Client: The target is a Stenotrophomonas protein containing a peptidase S24/S26A/S26B/S26C domain: MTPIVHQPSPPAIGQTPDAHSEFSDTARWATVALTDSQNAPRYVPGDVLVIDLEVTEFRGDALYAVEIDGEALIRYVQVRPAGLYVYALSGIYEGHTIPRAALRVLGLVTYANTLRRV

My starting nanobody is: QVQLQESGGGLVQPGGSLRLSCAASGLTVVFAAMSWYRQAPGKERELVATTRLRSGSTQYADSVKGRFTISRDNAKNTVSLQMNSLKPEDTAVYYCNLRDLLSSGREEYWGQGTQVTVSS

Predicted starting complex, target first:
């Protein structure tokens, strides 16, 4: 059975959360513009990601905003026998496996606006 | 554009307390860290304390652990530094800093600084 899901509309590209959403745990959506190629070739500088900030734990293999060593990073997280494998798609940095309890999820990447040659 | 304004500095006796505040306006950074730095005459600027706004995690310089507390006021977009048990070596200009935590790390904003003087 495939459920029909009504997804909420993401914020418009280029919109920032209002000032209250920067300091409020009730803010849901954020948009971030990528400035690096860590998840190339799928995501490149200039792409805009829409992040669901209500997702604060691992909810399956996906692209997340995570906190690692005090930094916010966009990383794929995947279930492996030994734990959660955290990596950037480009492979420029070696991925690593961590216990599920050690993963600090800041949000789930749900939508992207990308420009690609077809 | 982000603007940061410090307040709460002043002259205090050794062992005394002060509370610094940093008000942020124009905040557009989604995953931000707000920090206090200080610079004494003739010394390099040094990190004092950091709080990460989404996660709430904090870090402190060893020299201030147990004496200083960084905190956030959700209602006013402010970050405060409670400074207790002040020592003469805490005398410095204290600066508020905001940094984008995403990997680019290139967006950083500074306040103008507030003087803290600890002397008898």
């Amino acid at each position: 059975m495939t459920p029909i899901v009504h997804q909420p509309s993401p914020p418009a590209i280029g919109q920032t959360p209002d000032a209250h959403s920067e300091f409020s745990d009730t803010a849901r959506w954020a948009t971030v513009a990528l400035t690096d190629s860590q998840n190339a070739p799928r995501y490149v500088p200039g792409d805009v990601l829409v992040i669901d900030l209500e997702v604060t734990e691992f909810r399956g293999d996906a692209l997340y905003a995570v906190e690692i060593d005090g930094e916010a990073l966009i990383r794929y997280v995947q279930v492996r026998p030994a734990g959660l494998y955290v990596y950037a798609l480009s492979g420029i940095y070696e991925g690593h496996t961590i216990p599920r309890a050690a993963l600090r999820v800041l949000g789930l990447v749900t939508y992207a606006n990308t420009l690609r040659r077809v | 554009q982000v603007q940061l304004q410090e307040s709460g500095g002043g002259l205090v006796q050794p062992g005394g307390s002060l509370r610094l505040s940093c008000a942020a306006s124009g905040l557009t950074v989604v995953f931000a860290a707000m920090s206090w730095y200080r610079q004494a005459p003739g010394k390099e600027r040094e990190l004092v304390a950091t709080t990460r706004l989404r996660s709430g995690s904090t870090q402190y310089a060893d020299s201030v652990k147990g004496r200083f507390t960084i905190s956030r006021d959700n209602a006013k977009n402010t970050v405060s530094l409670q400074m207790n048990s002040l020592k003469p070596e805490d005398t410095a200009v204290y600066y508020c800093n905001l940094r984008d935590l995403l990997s680019s790390g290139r967006e950083e904003y500074w306040g103008q600084g507030t003087q803290v003087t600890v002397s008898s």

Where is the site?

Consultant: It spans target strand residues, including A30, V32, I51, A65, E67, E71 to I74 and L106, and loop residues such as T35, Q38, L53 and G70. Every structure and outcome here is computed, not measured. Numbering is sequential along each chain, and mutations always refer to the nanobody.

Client: Start with L101Q in CDR3. The leucine rests against target A72, and their backbones hydrogen-bond. I only have budget for improvements. Does it qualify?

Consultant: It qualifies; predicted binding goes up. Q101 keeps both contacts and adds hydrogen bonds to target E67 and the G70 backbone, which probably helps. This becomes the parent sequence, the one to build on and compare against.

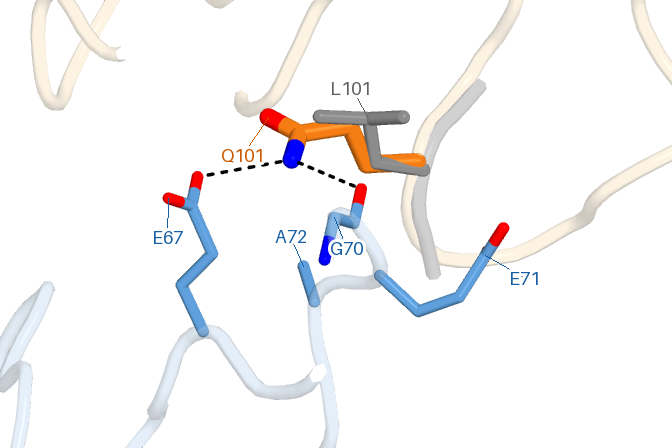
L101Q beside target E67, G70, E71 and A72, with the old side chain gray, the new one orange and target residues blue. Each close-up shows one of several predicted models, with close polar atoms joined by dashes; only those that persist from model to model count as bonds in the text.

Client: F31 in CDR1 nestles among target I51, L53, A65, A72 and L106, while R52 in CDR2 grazes E67 and G70. Does F31Y+R52I compromise binding?

Consultant: Yes, severely: the prediction finds no reliable complex. Tyrosine's hydroxyl may suit that hydrophobic pocket poorly, though either mutation could be responsible.

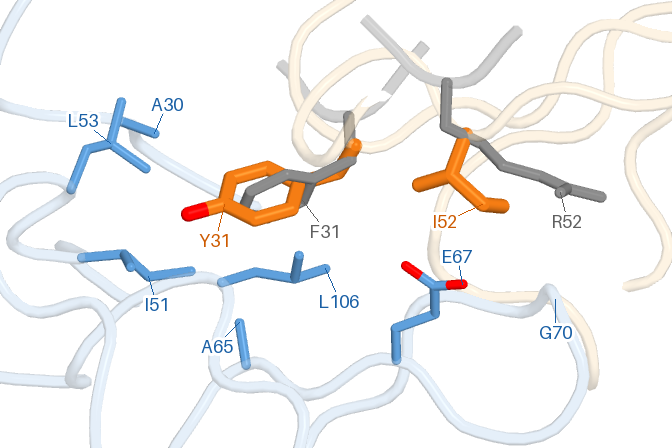
F31Y+R52I with target I51, L53, A65, E67, G70 and L106.

Client: S55 in CDR2 and Q101 both hydrogen-bond to target E67, and Q101 also holds G70 and A72. Does S55T+Q101G weaken binding?

Consultant: Yes, predicted binding falls sharply. The nanobody repositions, with T55 only brushing target L106 and G101 brushing A72. Binder R52 gains a salt bridge to E67, but that apparently cannot replace the lost hydrogen bonds.

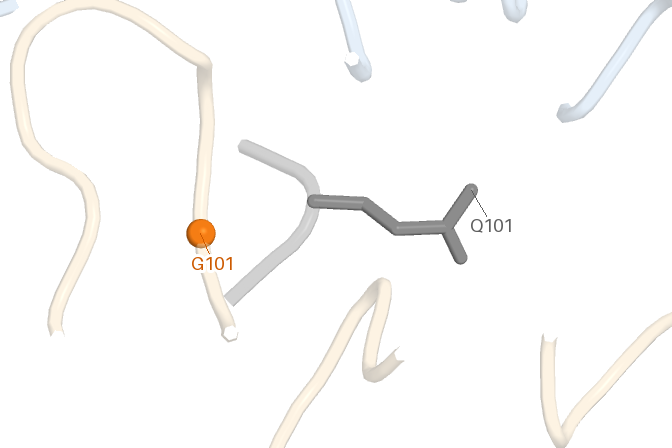
Q101G, with the parent sequence's structure overlaid on the variant's pose.

Client: V30 in CDR1 lies against target A30 and V32, and S55 bonds to E67. Suppose I say V30D+S55H would impair recognition. True?

Consultant: True, and the predicted loss is large, with no dependable pose. A charge against nonpolar residues could be costly, as could a ring replacing the small serine.

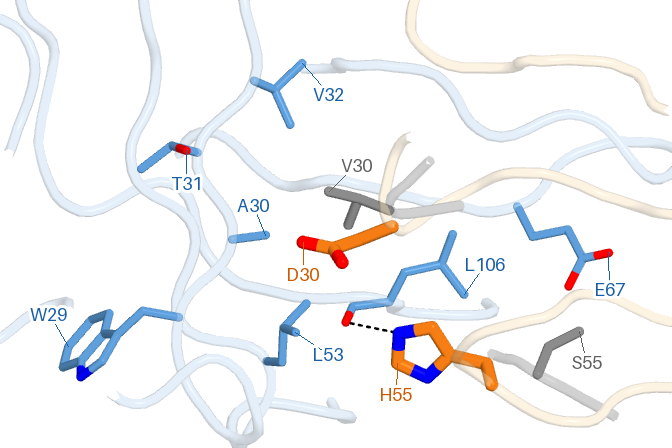
V30D+S55H with target A30, V32, L53, E67 and L106.

Client: Q101F+E108D changes the glutamine bonded to target E67, G70 and A72, plus a CDR3 glutamate with no lasting contact. Is it worth my budget?

Consultant: It isn't; predicted binding drops steeply and the placement is uncertain. Phenylalanine may be too bulky at 101, although E108D could contribute.

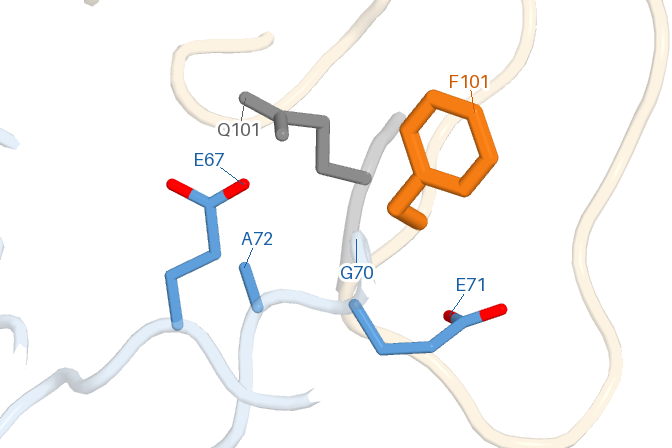
Q101F near target E67, G70, E71 and A72.

Client: F31I+R54F replaces the pocket phenylalanine and a CDR2 arginine that skims target E22, L53 and L106. Does it compromise binding?

Consultant: Yes, heavily, and no convincing complex is predicted. Isoleucine may fill the pocket less well than a flat ring, but I can't separate that from R54F.

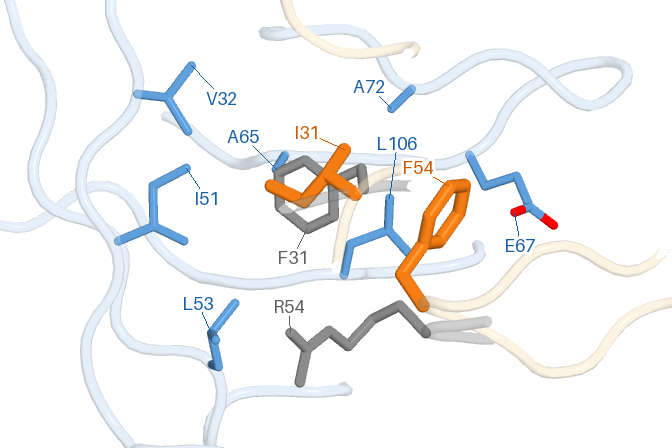
F31I+R54F overlaid on the parent sequence's pose, with target I51, L53, A65, E67, A72 and L106.

Client: Does F31L+S57A weaken binding? F31 fills the pocket, and S57 in CDR2 hydrogen-bonds to target E67.

Consultant: Yes, greatly; the prediction cannot settle on a pose. The design gives up both an aromatic ring and a hydroxyl suited to glutamate, and either could matter.

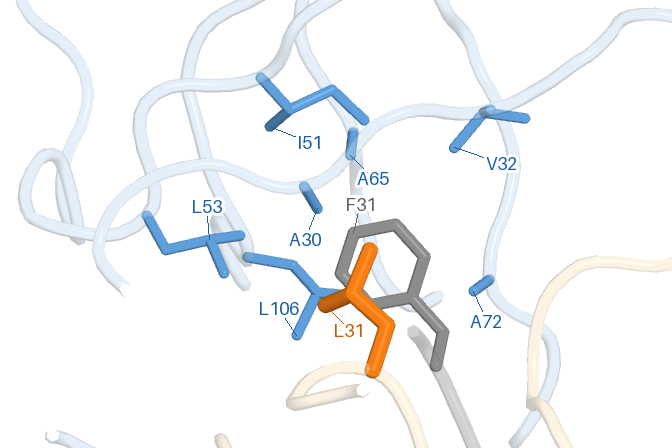
F31L among target I51, L53, A65, A72 and L106.

Client: T28 in CDR1 makes only glancing contact with target A19 and E22. Is it true that T28F would impair recognition?

Consultant: True, predicted recognition is worse. F28 merely grazes target T16, the nanobody moves, and binder S104 loses its hydrogen bond to target E71. The ring seems to find no pocket.

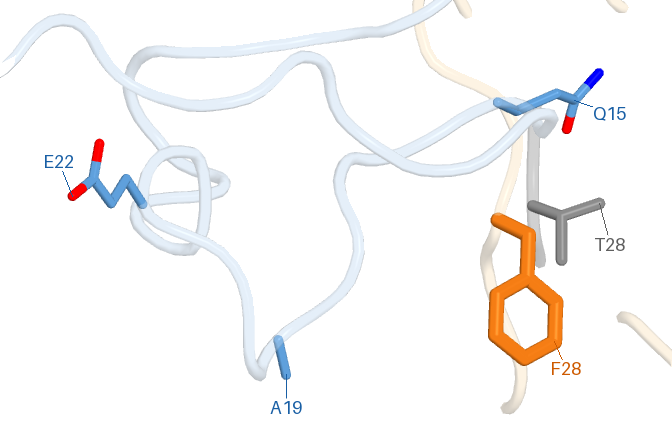
T28F near target Q15, A19 and E22.

Client: In CDR3, S103 hydrogen-bonds to target T35, and S104 to target E71. Does S103N+S104P qualify as an improvement?

Consultant: It does; predicted binding rises. N103 keeps the T35 bond and fits against that residue too, while P104 only brushes E71. Closer packing or a stiffer loop could explain the gain. Both mutations join the parent sequence.

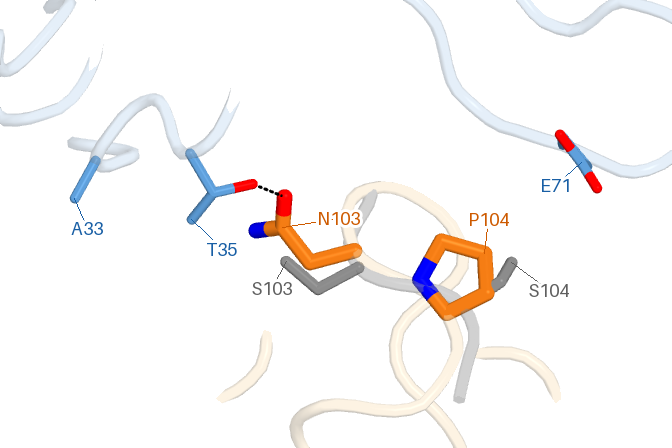
S103N+S104P with target A33, T35 and E71.

Client: Q101 still bonds to target E67, G70 and A72. Does Q101I compromise binding?

Consultant: No, it is predicted to roughly match the parent sequence, which stays. I101 keeps only the backbone bond to A72, but binder R52 picks up target G70, and N103 switches from target T35 to Q38. Those neighbors may compensate, so glutamine's side-chain bonds look replaceable.

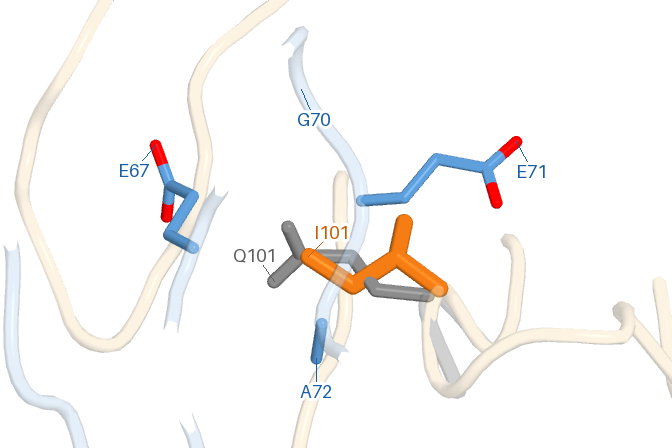
Q101I beside target E67, G70, E71 and A72.

Client: G26 in CDR1 has no regular contact, and R52 lightly touches target E67 and G70. Does G26H+R52Q weaken binding?

Consultant: Yes, by a wide predicted margin. H26 stays unengaged, Q52 skims E67, and binder Q101 loses its E67 bond. Binder N103 again trades target T35 for Q38. These changes resemble those Q101I tolerates, so the contacts don't explain the drop.

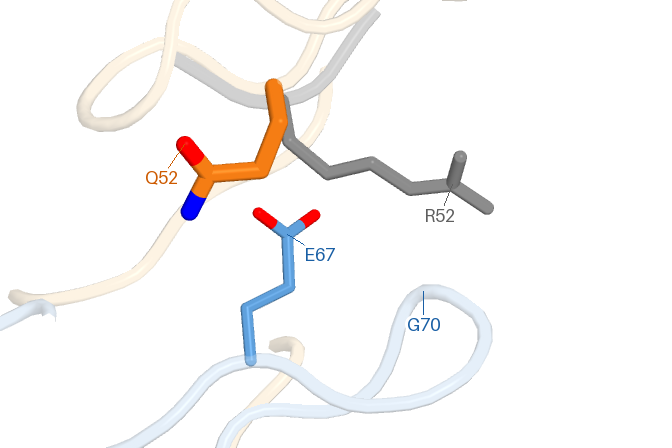
R52Q near target E67 and G70.

Client: F31M changes only the residue lying among target I51, L53, A65, A72 and L106. Would it impair recognition?

Consultant: It would, and the predicted loss is large. M31 retains only L53 and L106, the nanobody shifts, and binder V30 leaves target A30 and V32. This isolates position 31: hydrophobicity alone seems insufficient without phenylalanine's shape.

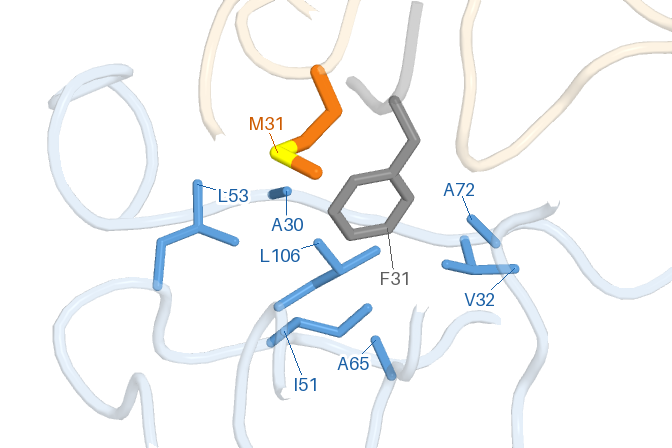
F31M among target A30, V32, I51, L53, A65, A72 and L106.

Client: S57 bonds to target E67, and R106 in CDR3 leans on target T35. Does S57Y+R106H earn a place in my budget?

Consultant: It doesn't; predicted binding is far lower. H106 still meets T35, but Y57 lies against target D69 and G70 instead of bonding to E67. Binder Q101 also loses its backbone bond to target A72, so the larger ring may be displacing CDR3.

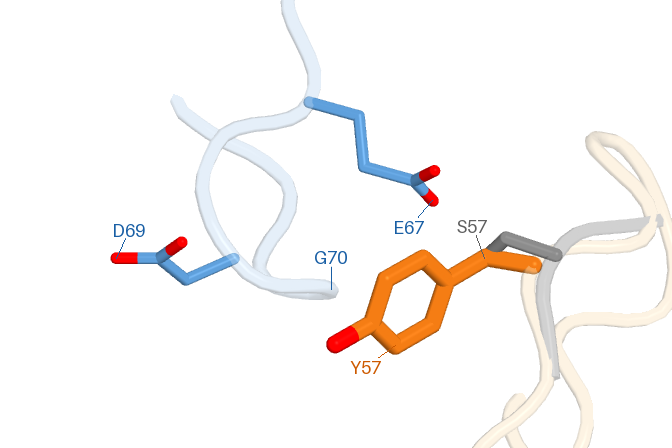
S57Y with target E67, D69 and G70, the parent sequence's structure overlaid on the variant's pose.

Client: In CDR1, G26 makes no lasting contact and L27 rests against target E22 and F23. Does G26T+L27F compromise binding?

Consultant: No, predicted binding is about level, and the parent sequence stays. Neither new residue holds the target consistently, suggesting the leucine's contacts contribute little.

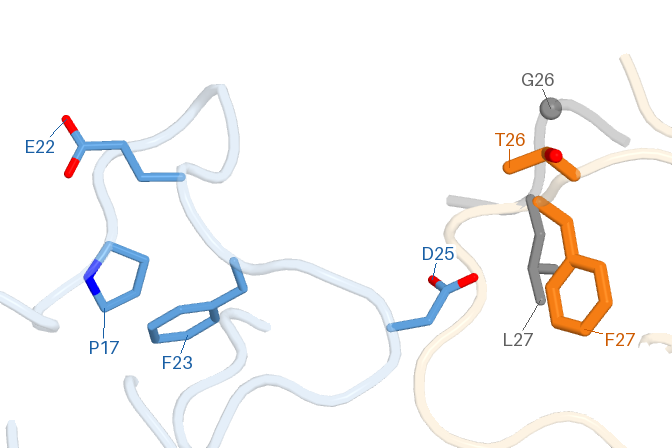
G26T+L27F near target P17, E22, F23 and D25.

Client: Q101I+G105S replaces the glutamine bonded to target E67, G70 and A72, and a CDR3 glycine without steady contacts. Does it weaken binding?

Consultant: No, it is predicted to strengthen it, and becomes the parent sequence. In an adjusted pose, I101 lies against target E71 and keeps the A72 backbone bond, while binder R52 engages target G70 and N103 bonds to Q38. Since Q101I alone is neutral, G105S appears to make the difference, at least alongside isoleucine. S105 has no steady contact, so it may act through loop shape.

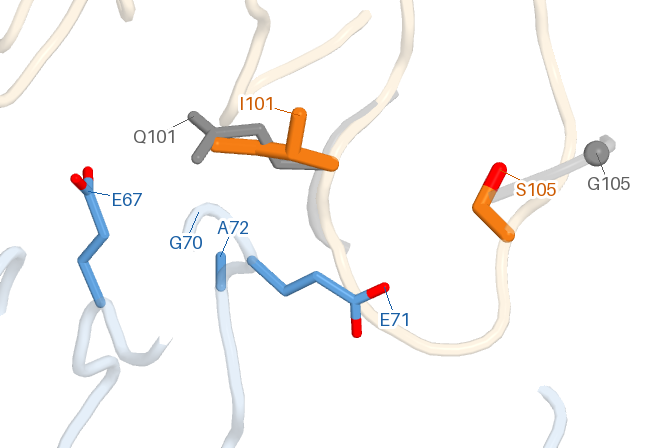
Q101I+G105S near target E67, G70, E71 and A72.

Client: V30 contacts target A30 and V32, and R52 now sits against target G70, bonding to its backbone. I say V30P+R52Y would impair recognition. True?

Consultant: Not true; predicted recognition stays about steady, so the parent sequence is unchanged. P30 keeps A30, and Y52 lies against target E67 and G70, though binder S57 loses its E67 bond. The ring's packing may offset the losses.

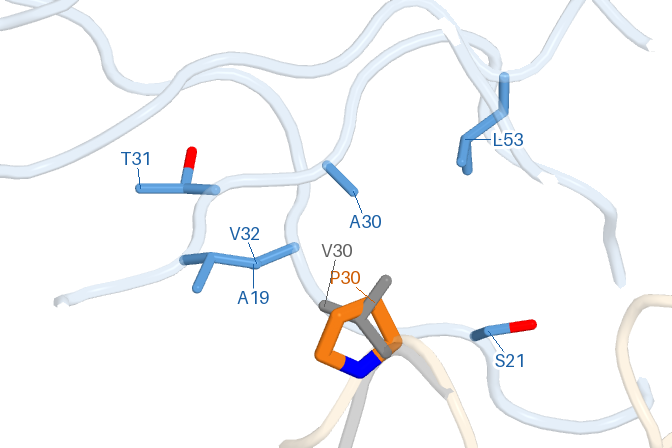
V30P near target A30, T31, V32 and L53.

Client: Which design is best overall?

Consultant: The one carrying L101I+S103N+S104P+G105S. It is predicted to bind far better than the start, with a confidently modelled interface.

Its sequence is: QVQLQESGGGLVQPGGSLRLSCAASGLTVVFAAMSWYRQAPGKERELVATTRLRSGSTQYADSVKGRFTISRDNAKNTVSLQMNSLKPEDTAVYYCNLRDILNPSREEYWGQGTQVTVSS

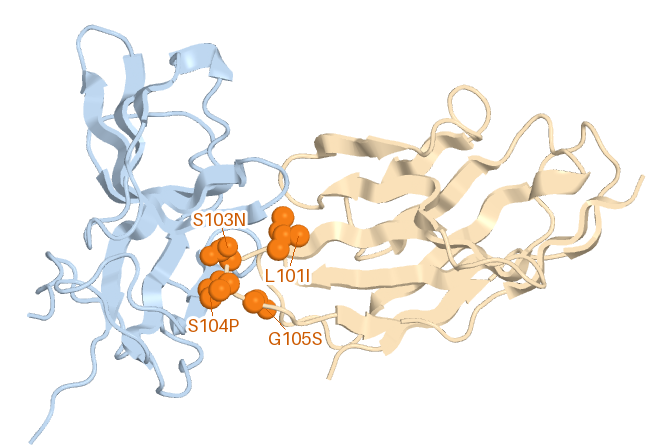
The final complex, with the target pale blue, the binder pale orange and side chains that differ from the start as orange spheres.

Client: So what does this target want?

Consultant: The predictions favor phenylalanine at binder position 31, in the pocket of target I51, L53, A65, A72 and L106. Nonpolar side chains flank it: V30 on target A30 and V32, and L102 on target V32, A72 and I74.

In CDR3, they favor isoleucine or glutamine at 101, with its backbone bonded to target A72. With isoleucine, the best combination has N103 bonding to target Q38, E71 and the A72 backbone, P104 against target D36, and serine at 105. In CDR2, they favor small hydroxyl side chains, S55 and S57, toward target E67, and arginine or possibly tyrosine at 52 against target G70.

They argue against replacing F31 or putting phenylalanine at 28. On weaker evidence from paired mutations, they also disfavor aspartate at 30, glycine or phenylalanine at 101, isoleucine or glutamine at 52, and replacing either CDR2 serine.